The target is an RCK C-terminal domain-containing protein from unclassified Synechococcaceae.

Target sequence: MKDIAPVTMQVWIQPHSLYAGKRLSDIPLPEGCYLLGLVRDHRLLEDNSDLEIEINDYILAVALDPTHTAHLDSVLKRIEKHIEMTGAE

Starting nanobody, numbered sequentially: QVQLQESGGGLVQPGGSLRLSCAASGLTSGNKIMSWYRQAPGKERELVATTKLSSGSTQYADSVKGRFTISRDNAKNTVSLQMNSLKPEDTAVYYCNLLQFVELEISFYWGQGTQVTVSS

Predicted complex (target, then binder):
């Protein structure tokens, strides 16, 4: 009988991440997935409040339903497309 | 040393109710997520219900929404699963799971499981 276990991930927020300057609650999580917090400046910031995401943060997340692991990874790694961000200026 | 102790399983007729409990010991400080999974004969283990111990937020599998309720007692580090309107399809071994931080790493722990049988 195969043991199915939750899958954790830690995702680097790159300069072109879709989520830079957003809050953790803005991330559209798949069903069965949670955000756990951030690592910033070598410190763990647990998800006790709706943290603002900064460039170079590492987002900590979990797929409690591991069938959604690939979807969660894809969501967290979204970056700006090759089009200019019109609202930034 | 983390220990998870499930209780409350048993045999019940369709339409009946059961309440599962999971007591946890050996917890660290910080945020914790406790979940119930189940595994029916011939099926893969599936997520049933989840609660974050800090906020009390919950999620449920579609197959149990409206019938099952997860609740927490942070003073006793326990979660319970109230299962109402039970169906034969709910027959499974139910497992408690704990997610917690250990230093900068995330760890998962499993209980031994408790059998729930729904049969006429």
């Amino acid at each position: 009988m195969k043991d199915i276990a939750p899958v954790t991930m830690q995702v680097w927020i790159q300069p072109h991440s879709l989520y830079a300057g957003k809050r953790l609650s803005d991330i559209p999580l798949p069903e069965g997935c949670y955000l756990l917090g951030l690592v910033r400046d070598h410190r763990l910031l647990e998800d006790n409040s709706d943290l603002e995401i900064e460039i170079n943060d590492y987002i900590l997340a979990v797929a409690l339903d591991p069938t959604h692991t690939a979807h969660l990874d894809s969501v967290l790694k979204r970056i700006e497309k090759h089009i200019e961000m019109t609202g930034a200026e | 040393q983390v220990q998870l102790q499930e209780s409350g399983g048993g045999l019940v007729q369709p339409g009946g109710s059961l309440r599962l409990s999971c007591a946890a010991s050996g917890l660290t400080s910080g945020n914790k997520i406790m979940s119930w999974y189940r595994q029916a004969p011939g099926k893969e283990r599936e997520l049933v219900a989840t609660t974050k111990l800090s906020s009390g937020s919950t999620q449920y599998a579609d197959s149990v929404k409206g019938r099952f309720t997860i609740s927490r007692d942070n003073a006793k580090n326990t979660v319970s699963l109230q299962m109402n309107s039970l169906k034969p399809e709910d027959t499974a071994v139910y497992y408690c799971n704990l997610l917690q931080f250990v230093e900068l790493e995330i760890s998962f722990y499993w209980g031994q499981g408790t059998q729930v049988t729904v049969s006429s």

All structures and binding outcomes here are computed predictions, not measurements.

## Round 1: I33P and K52R

With I33P and K52R, the binder is predicted to grip the target about as well as the starting design, which remains the template. In CDR1, proline trades the isoleucine's contact with target Y34 for one with L36. In CDR2, arginine preserves the lysine's Y34 contact and salt bridge to target D47, adding a hydrogen bond to the L35 backbone. Binder N31 loses target E46, so gains and losses may cancel.

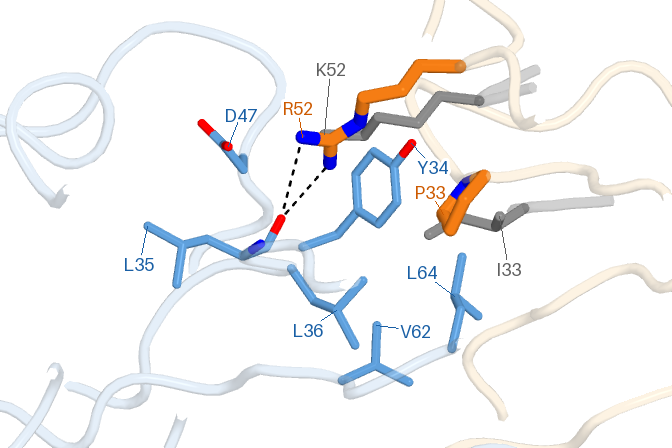
K52R and I33P near target Y34, L35, L36 and D47, with old side chains gray, new ones orange and target residues blue. Throughout, dashed lines are the polar contacts of just the one model drawn; some don't hold up in repeat predictions, and the text doesn't count them.

## Round 2: N31K and S35N

The N31K, S35N variant performs worse than the template in the prediction. In the template, N31 hydrogen-bonds to target E46 and N48, while S35 grazes L64. Lysine might seem a natural partner for E46, but the variant has no reliable pose from which to read a cause.

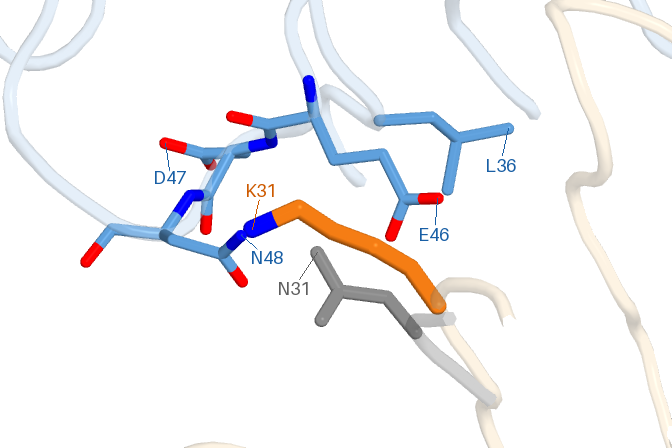
N31K laid onto the template's pose, beside target L36, E46, D47 and N48.

## Round 3: N97D and F101H

The effect of N97D and F101H in CDR3 is weaker predicted binding. Position 97 loses a marginal contact with target P6. F101 lies against target L36, L44, E46 and L60, whereas histidine retains only L44 and E46. The smaller, more polar ring probably suits this leucine-rich surface less well.

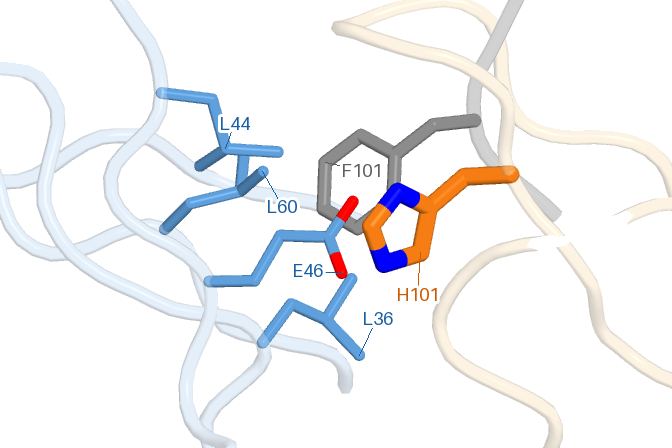
F101H with target L36, L44, E46 and L60.

## Round 4: N31T, E103D and I106V

With N31T, E103D and I106V, the modelled grip is about the same, and the template stands. Threonine gives up the hydrogen bonds to target E46 and N48, which suggests they are dispensable. In CDR3, either acid at 103 only brushes target L44, and valine at 106 keeps T8 but loses L36.

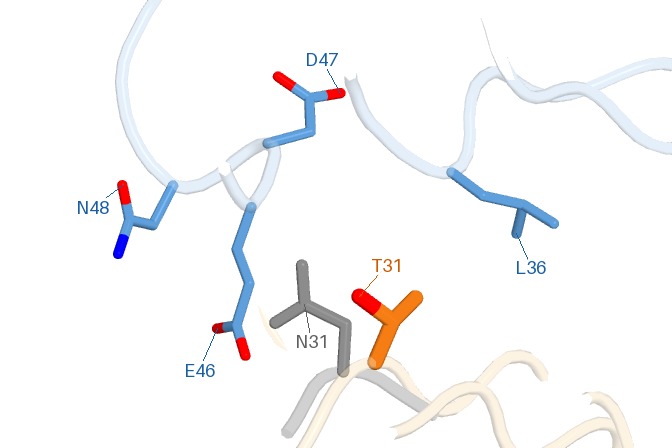
N31T with target L36, E46, D47 and N48.

## Round 5: N31I and F108Q

The N31I, F108Q variant is predicted to perform far better and becomes the template. Isoleucine exchanges hydrogen bonds for close contact with target L36 and E46. In CDR3, F108 rested on target P6, T8 and V62; glutamine keeps P6 and hydrogen-bonds to the I4 backbone.

The pose also shifts. Binder framework residues Y37 and L47 leave target L64, Y37 settles against I4, and binder T50 gains a backbone hydrogen bond to Y34. Nonpolar contact at one position and a polar anchor at the other plausibly favor this seating, but their contributions cannot be separated.

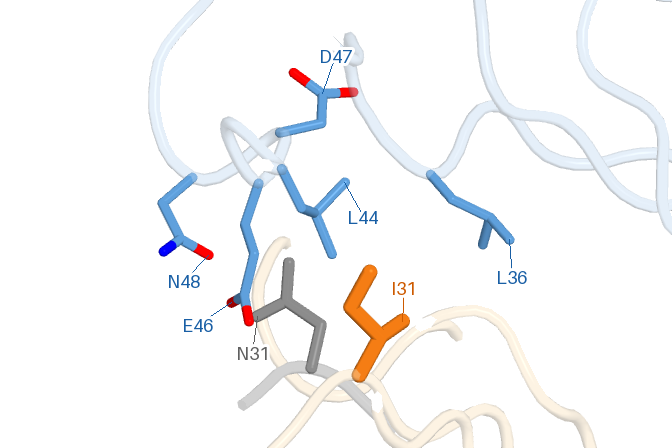
N31I with target L36, L44, E46 and N48.

## Round 6: S54R and L104R

S54R and L104R together greatly reduce predicted binding. In CDR2, S54 only skims target D47 and N48, while arginine forms a salt bridge with E46. In CDR3, L104 sits against target V39, L44 and L60, while arginine merely grazes Q10 and V39. The new ion pair apparently cannot repay the lost hydrophobic contact.

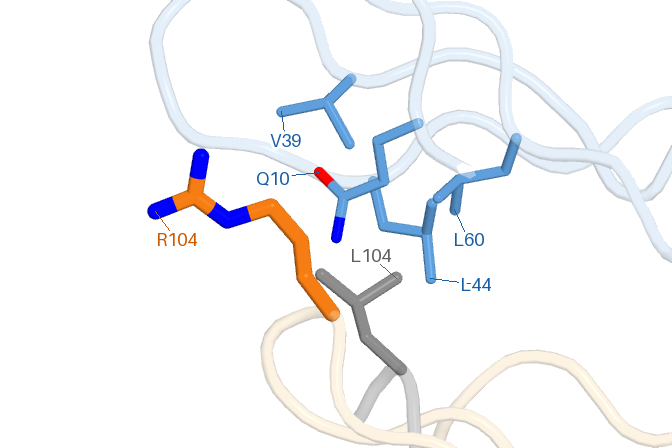
L104R with target Q10, V39, L44 and L60.

## Round 7: L99W and Q108F

With L99W and Q108F, the binder is expected to grip far more weakly, and these replacements are dropped. Both CDR3 residues touch target P6 in the template, and phenylalanine cannot make the glutamine's side-chain hydrogen bond. Crowding by the aromatic rings is possible, but no dependable pose emerges to confirm it.

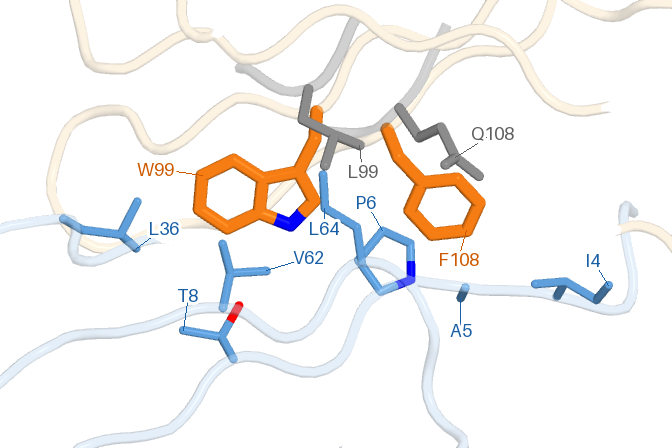
L99W and Q108F near target I4, P6, T8 and V62.

## Round 8: T50I and L99I

The T50I, L99I variant performs far worse than the template in the model. In CDR2, T50 touches target Y34 and L64 and hydrogen-bonds to Y34 through both backbone and side chain. Isoleucine, which has no hydroxyl, keeps only nonpolar contact with Y34, and the pose shifts. Position 99 still meets target P6, making the lost hydrogen bonds the likelier cause.

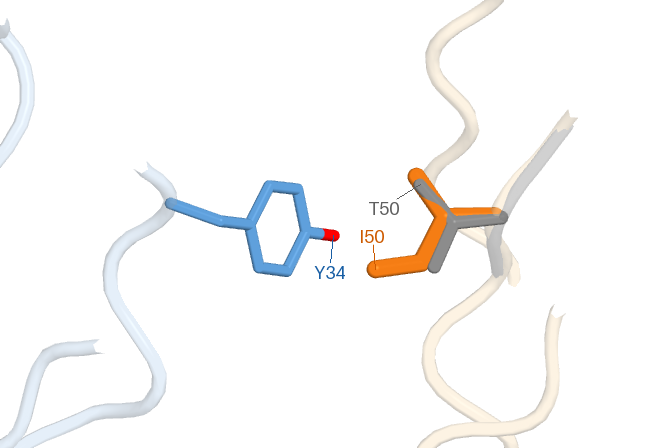
T50I beside target Y34, with the old binder laid onto the new pose.

## Round 9: S54N and F101L

The computed effect of S54N and F101L is weaker engagement. Position 54 stays marginal. F101 now spans target T8, L36 and V62, but leucine reaches only L36, and binder T50, T51 and S57 lose hydrogen bonds to target Y34. Hydrophobicity alone seems insufficient at 101 without the ring's breadth.

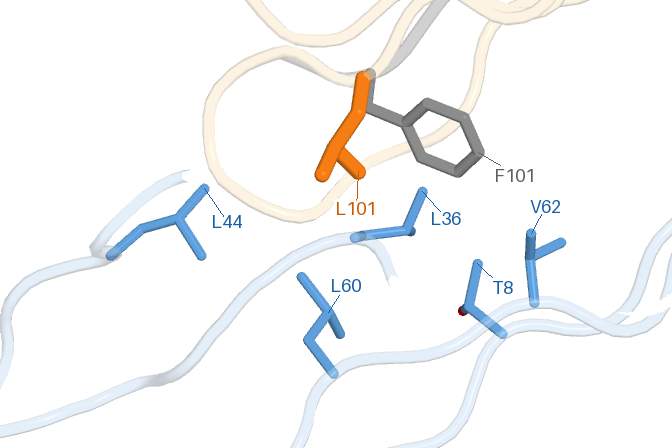
F101L with target T8, L36, L44, L60 and V62.

## Round 10: K52F, S57I and T58M

With K52F, S57I and T58M in CDR2, the predicted grip is far weaker. Phenylalanine lies against target Y34 and L36 but forfeits the lysine's D47 salt bridge and L35 backbone hydrogen bond. Position 57 loses its backbone hydrogen bond to Y34, position 58 loses a faint contact there, and the pose moves. This stretch of the target appears to need polar partners.

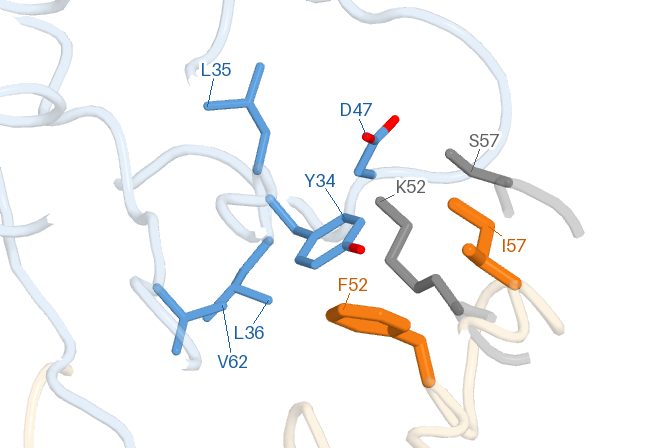
K52F and S57I near target Y34, L35, L36 and D47.

## Round 11: I33W, K52N and F101Y

The I33W, K52N, F101Y variant is predicted to perform far worse than the template. It adds bulk beside target Y34, removes the charge facing D47 and puts a hydroxyl on the ring that covers L36. Any of these could matter, but the pose is too uncertain to tell.

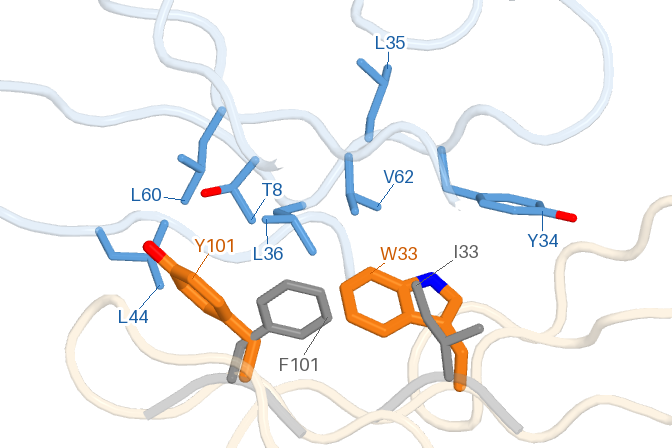
F101Y and I33W near target T8, Y34, L36 and V62.

## Round 12: Q59F and F101V

Q59F and F101V lower modelled binding. In CDR2, Q59 hydrogen-bonds to the backbone of target G32 and C33; phenylalanine can only lean against E31 and G32. Valine at 101 scarcely reaches target L36, L44 and L60. Both the lost polar anchor and the reduced hydrophobic cover may contribute.

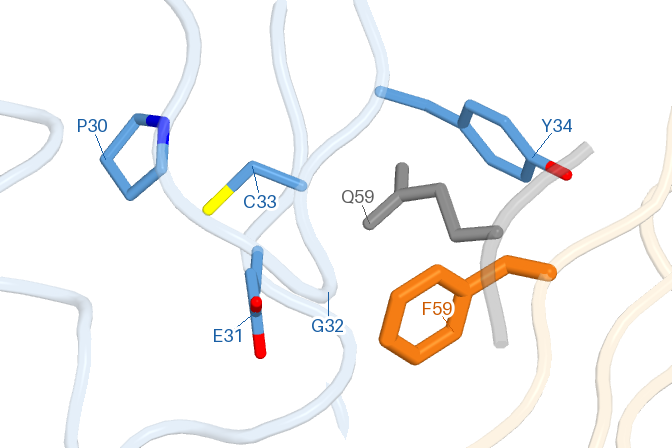
Q59F with target E31, G32, C33 and Y34.

## Round 13: I31V, L99R and F101W

With I31V, L99R and F101W, the binder is predicted to hold the target far less well. Valine trades target L36 for L44, arginine keeps P6, and tryptophan retains T8 and L36 but loses V62. Binder T50 and T51 also lose hydrogen bonds to target Y34. Charge near a nonpolar surface or an oversized ring could disturb the fit.

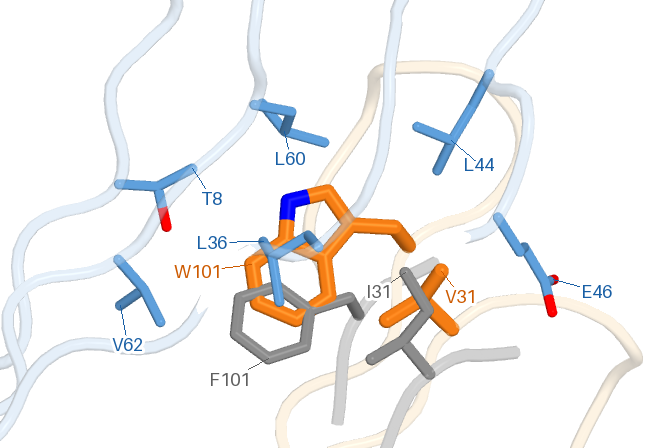
F101W and I31V near target T8, L36, L44, E46 and V62.

## Round 14: L99W and I106V

The L99W, I106V variant performs far worse than the template in the prediction. Tryptophan still meets target P6, but valine only brushes T8, where isoleucine covered both P6 and T8. Several CDR2 contacts with target Y34 disappear. L99W also featured in round 7, which casts suspicion on bulk at 99 without isolating it.

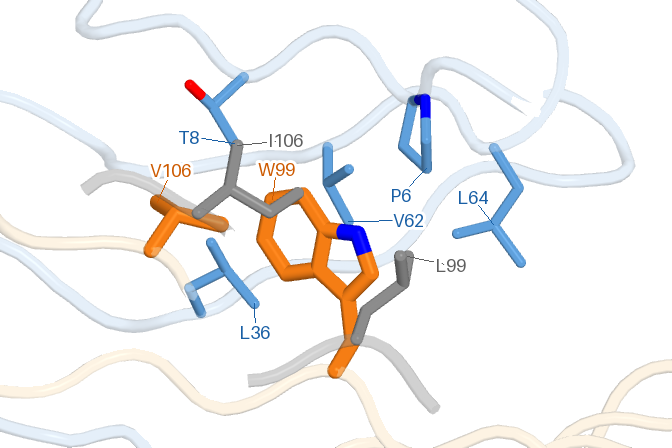
L99W and I106V near target P6, T8, L36 and V62.

## Round 15: S57N and L104F

S57N and L104F improve predicted binding and enter the template. Asparagine preserves the serine's backbone hydrogen bond to target Y34. Phenylalanine contacts target V39 and L44, though it loses the leucine's contact with L60, and binder I106 gains V62. A broad ring may suit this hydrophobic patch, but the contacts do not clearly explain the gain.

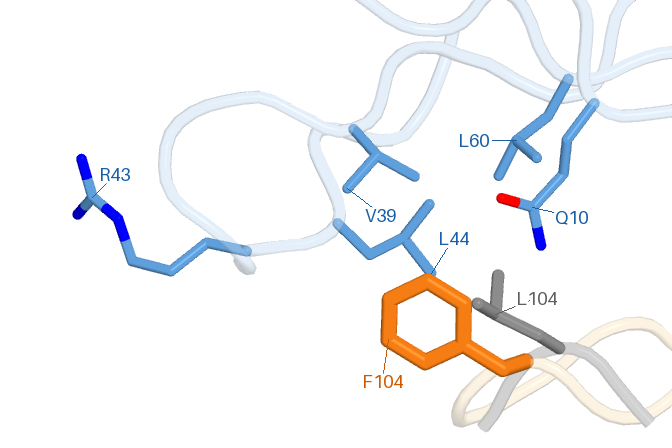
L104F with target Q10, V39, L44 and L60.

## Round 16: E103D and I106L

With E103D and I106L, the computed grip is about the same, so neither is kept here. Aspartate loses a faint contact with target L44. Leucine keeps target T8 and exchanges V62 for P6, suggesting that position 106 accepts another aliphatic side chain of the same size.

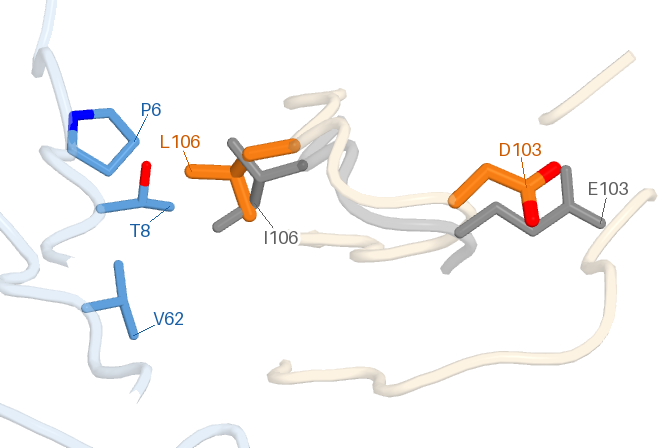
I106L and E103D near target P6, T8 and V62.

## Round 17: S55T, Q100L and E103D

The S55T, Q100L, E103D variant is predicted to perform better and becomes the template. In CDR2, threonine just reaches target D47 and N48, where serine had no stable contact. In CDR3, neither L100 nor D103 holds the target. The benefit may be indirect, since binder N57 gains close contact with target Y34, F101 with T8 and I106 with P6.

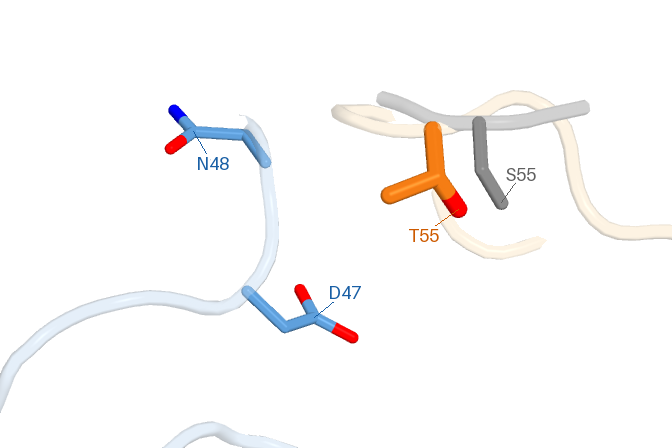
S55T with target D47 and N48.

## Round 18: I33L and K52Y

I33L and K52Y sharply reduce predicted engagement. Both positions still contact target Y34, and tyrosine keeps the hydrogen bond to the L35 backbone. However, the D47 salt bridge goes, along with the backbone hydrogen bonds from binder T50 and T51 to Y34. Taken with rounds 1, 10 and 11, this suggests that positive charge matters at 52.

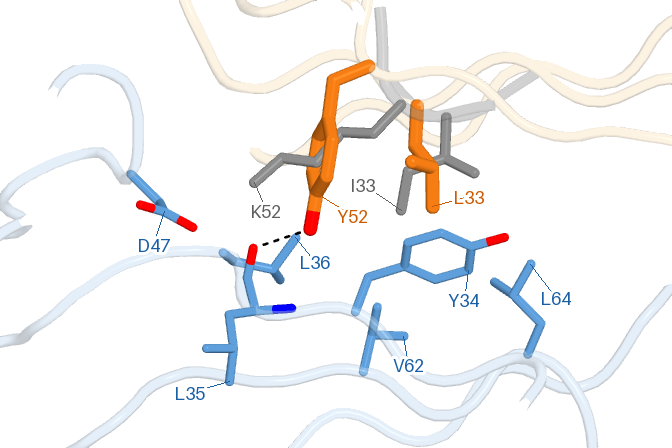
K52Y and I33L near target Y34, L35, L36 and D47.

## Round 19: I31F and I106V

With I31F and I106V, the modelled grip is far weaker. Phenylalanine adds target L44 to its L36 and E46 contacts, while binder F101 loses L44 and L60, suggesting that the rings compete for space. Valine also gives up target P6, so either replacement may be responsible.

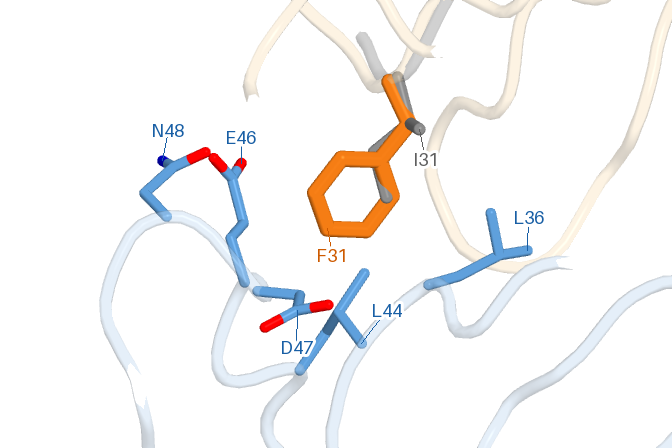
I31F with target L36, L44, E46 and N48.

## The resulting design

The best design is the round 17 template, carrying N31I, S55T, S57N, Q100L, E103D, L104F and F108Q. It has a confidently modelled interface and is predicted to bind far better than the starting nanobody.

Final sequence: QVQLQESGGGLVQPGGSLRLSCAASGLTSGIKIMSWYRQAPGKERELVATTKLSTGNTQYADSVKGRFTISRDNAKNTVSLQMNSLKPEDTAVYYCNLLLFVDFEISQYWGQGTQVTVSS

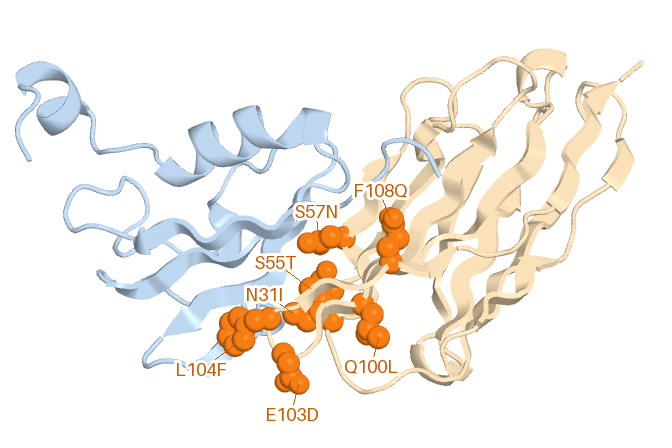
The whole final complex, with the target pale blue, the binder pale orange and side chains that differ from the start as orange spheres.

## What the target wants

Because the replacements came in groups, preferences at single positions are inferences. The predictions favor well-fitted hydrophobic cover for target P6, T8, L36, V39, L44 and L60. On the binder, that means isoleucine at 31, leucine at 99, phenylalanine at 101 and 104, and isoleucine or leucine at 106.

Around target Y34, they favor a polar network in CDR2, with binder I33 alongside. Binder T50, T51 and N57 hydrogen-bond to Y34, Q59 reaches the G32 and C33 backbone, and a positive residue at 52 pairs with D47. At the target's N-terminus, binder Q108 bonds to the I4 backbone, supported by framework residues Y37, E44, R45, Y95 and W110.

The predictions disfavor stripping polar groups from binder positions 50, 52 and 59, putting charge at 99 or 104, adding aromatic bulk at 31 or 99, and departing from phenylalanine at 101. A new salt bridge or an extra contact does not ensure better predicted binding when it comes at the expense of the hydrophobic cover or the Y34 network.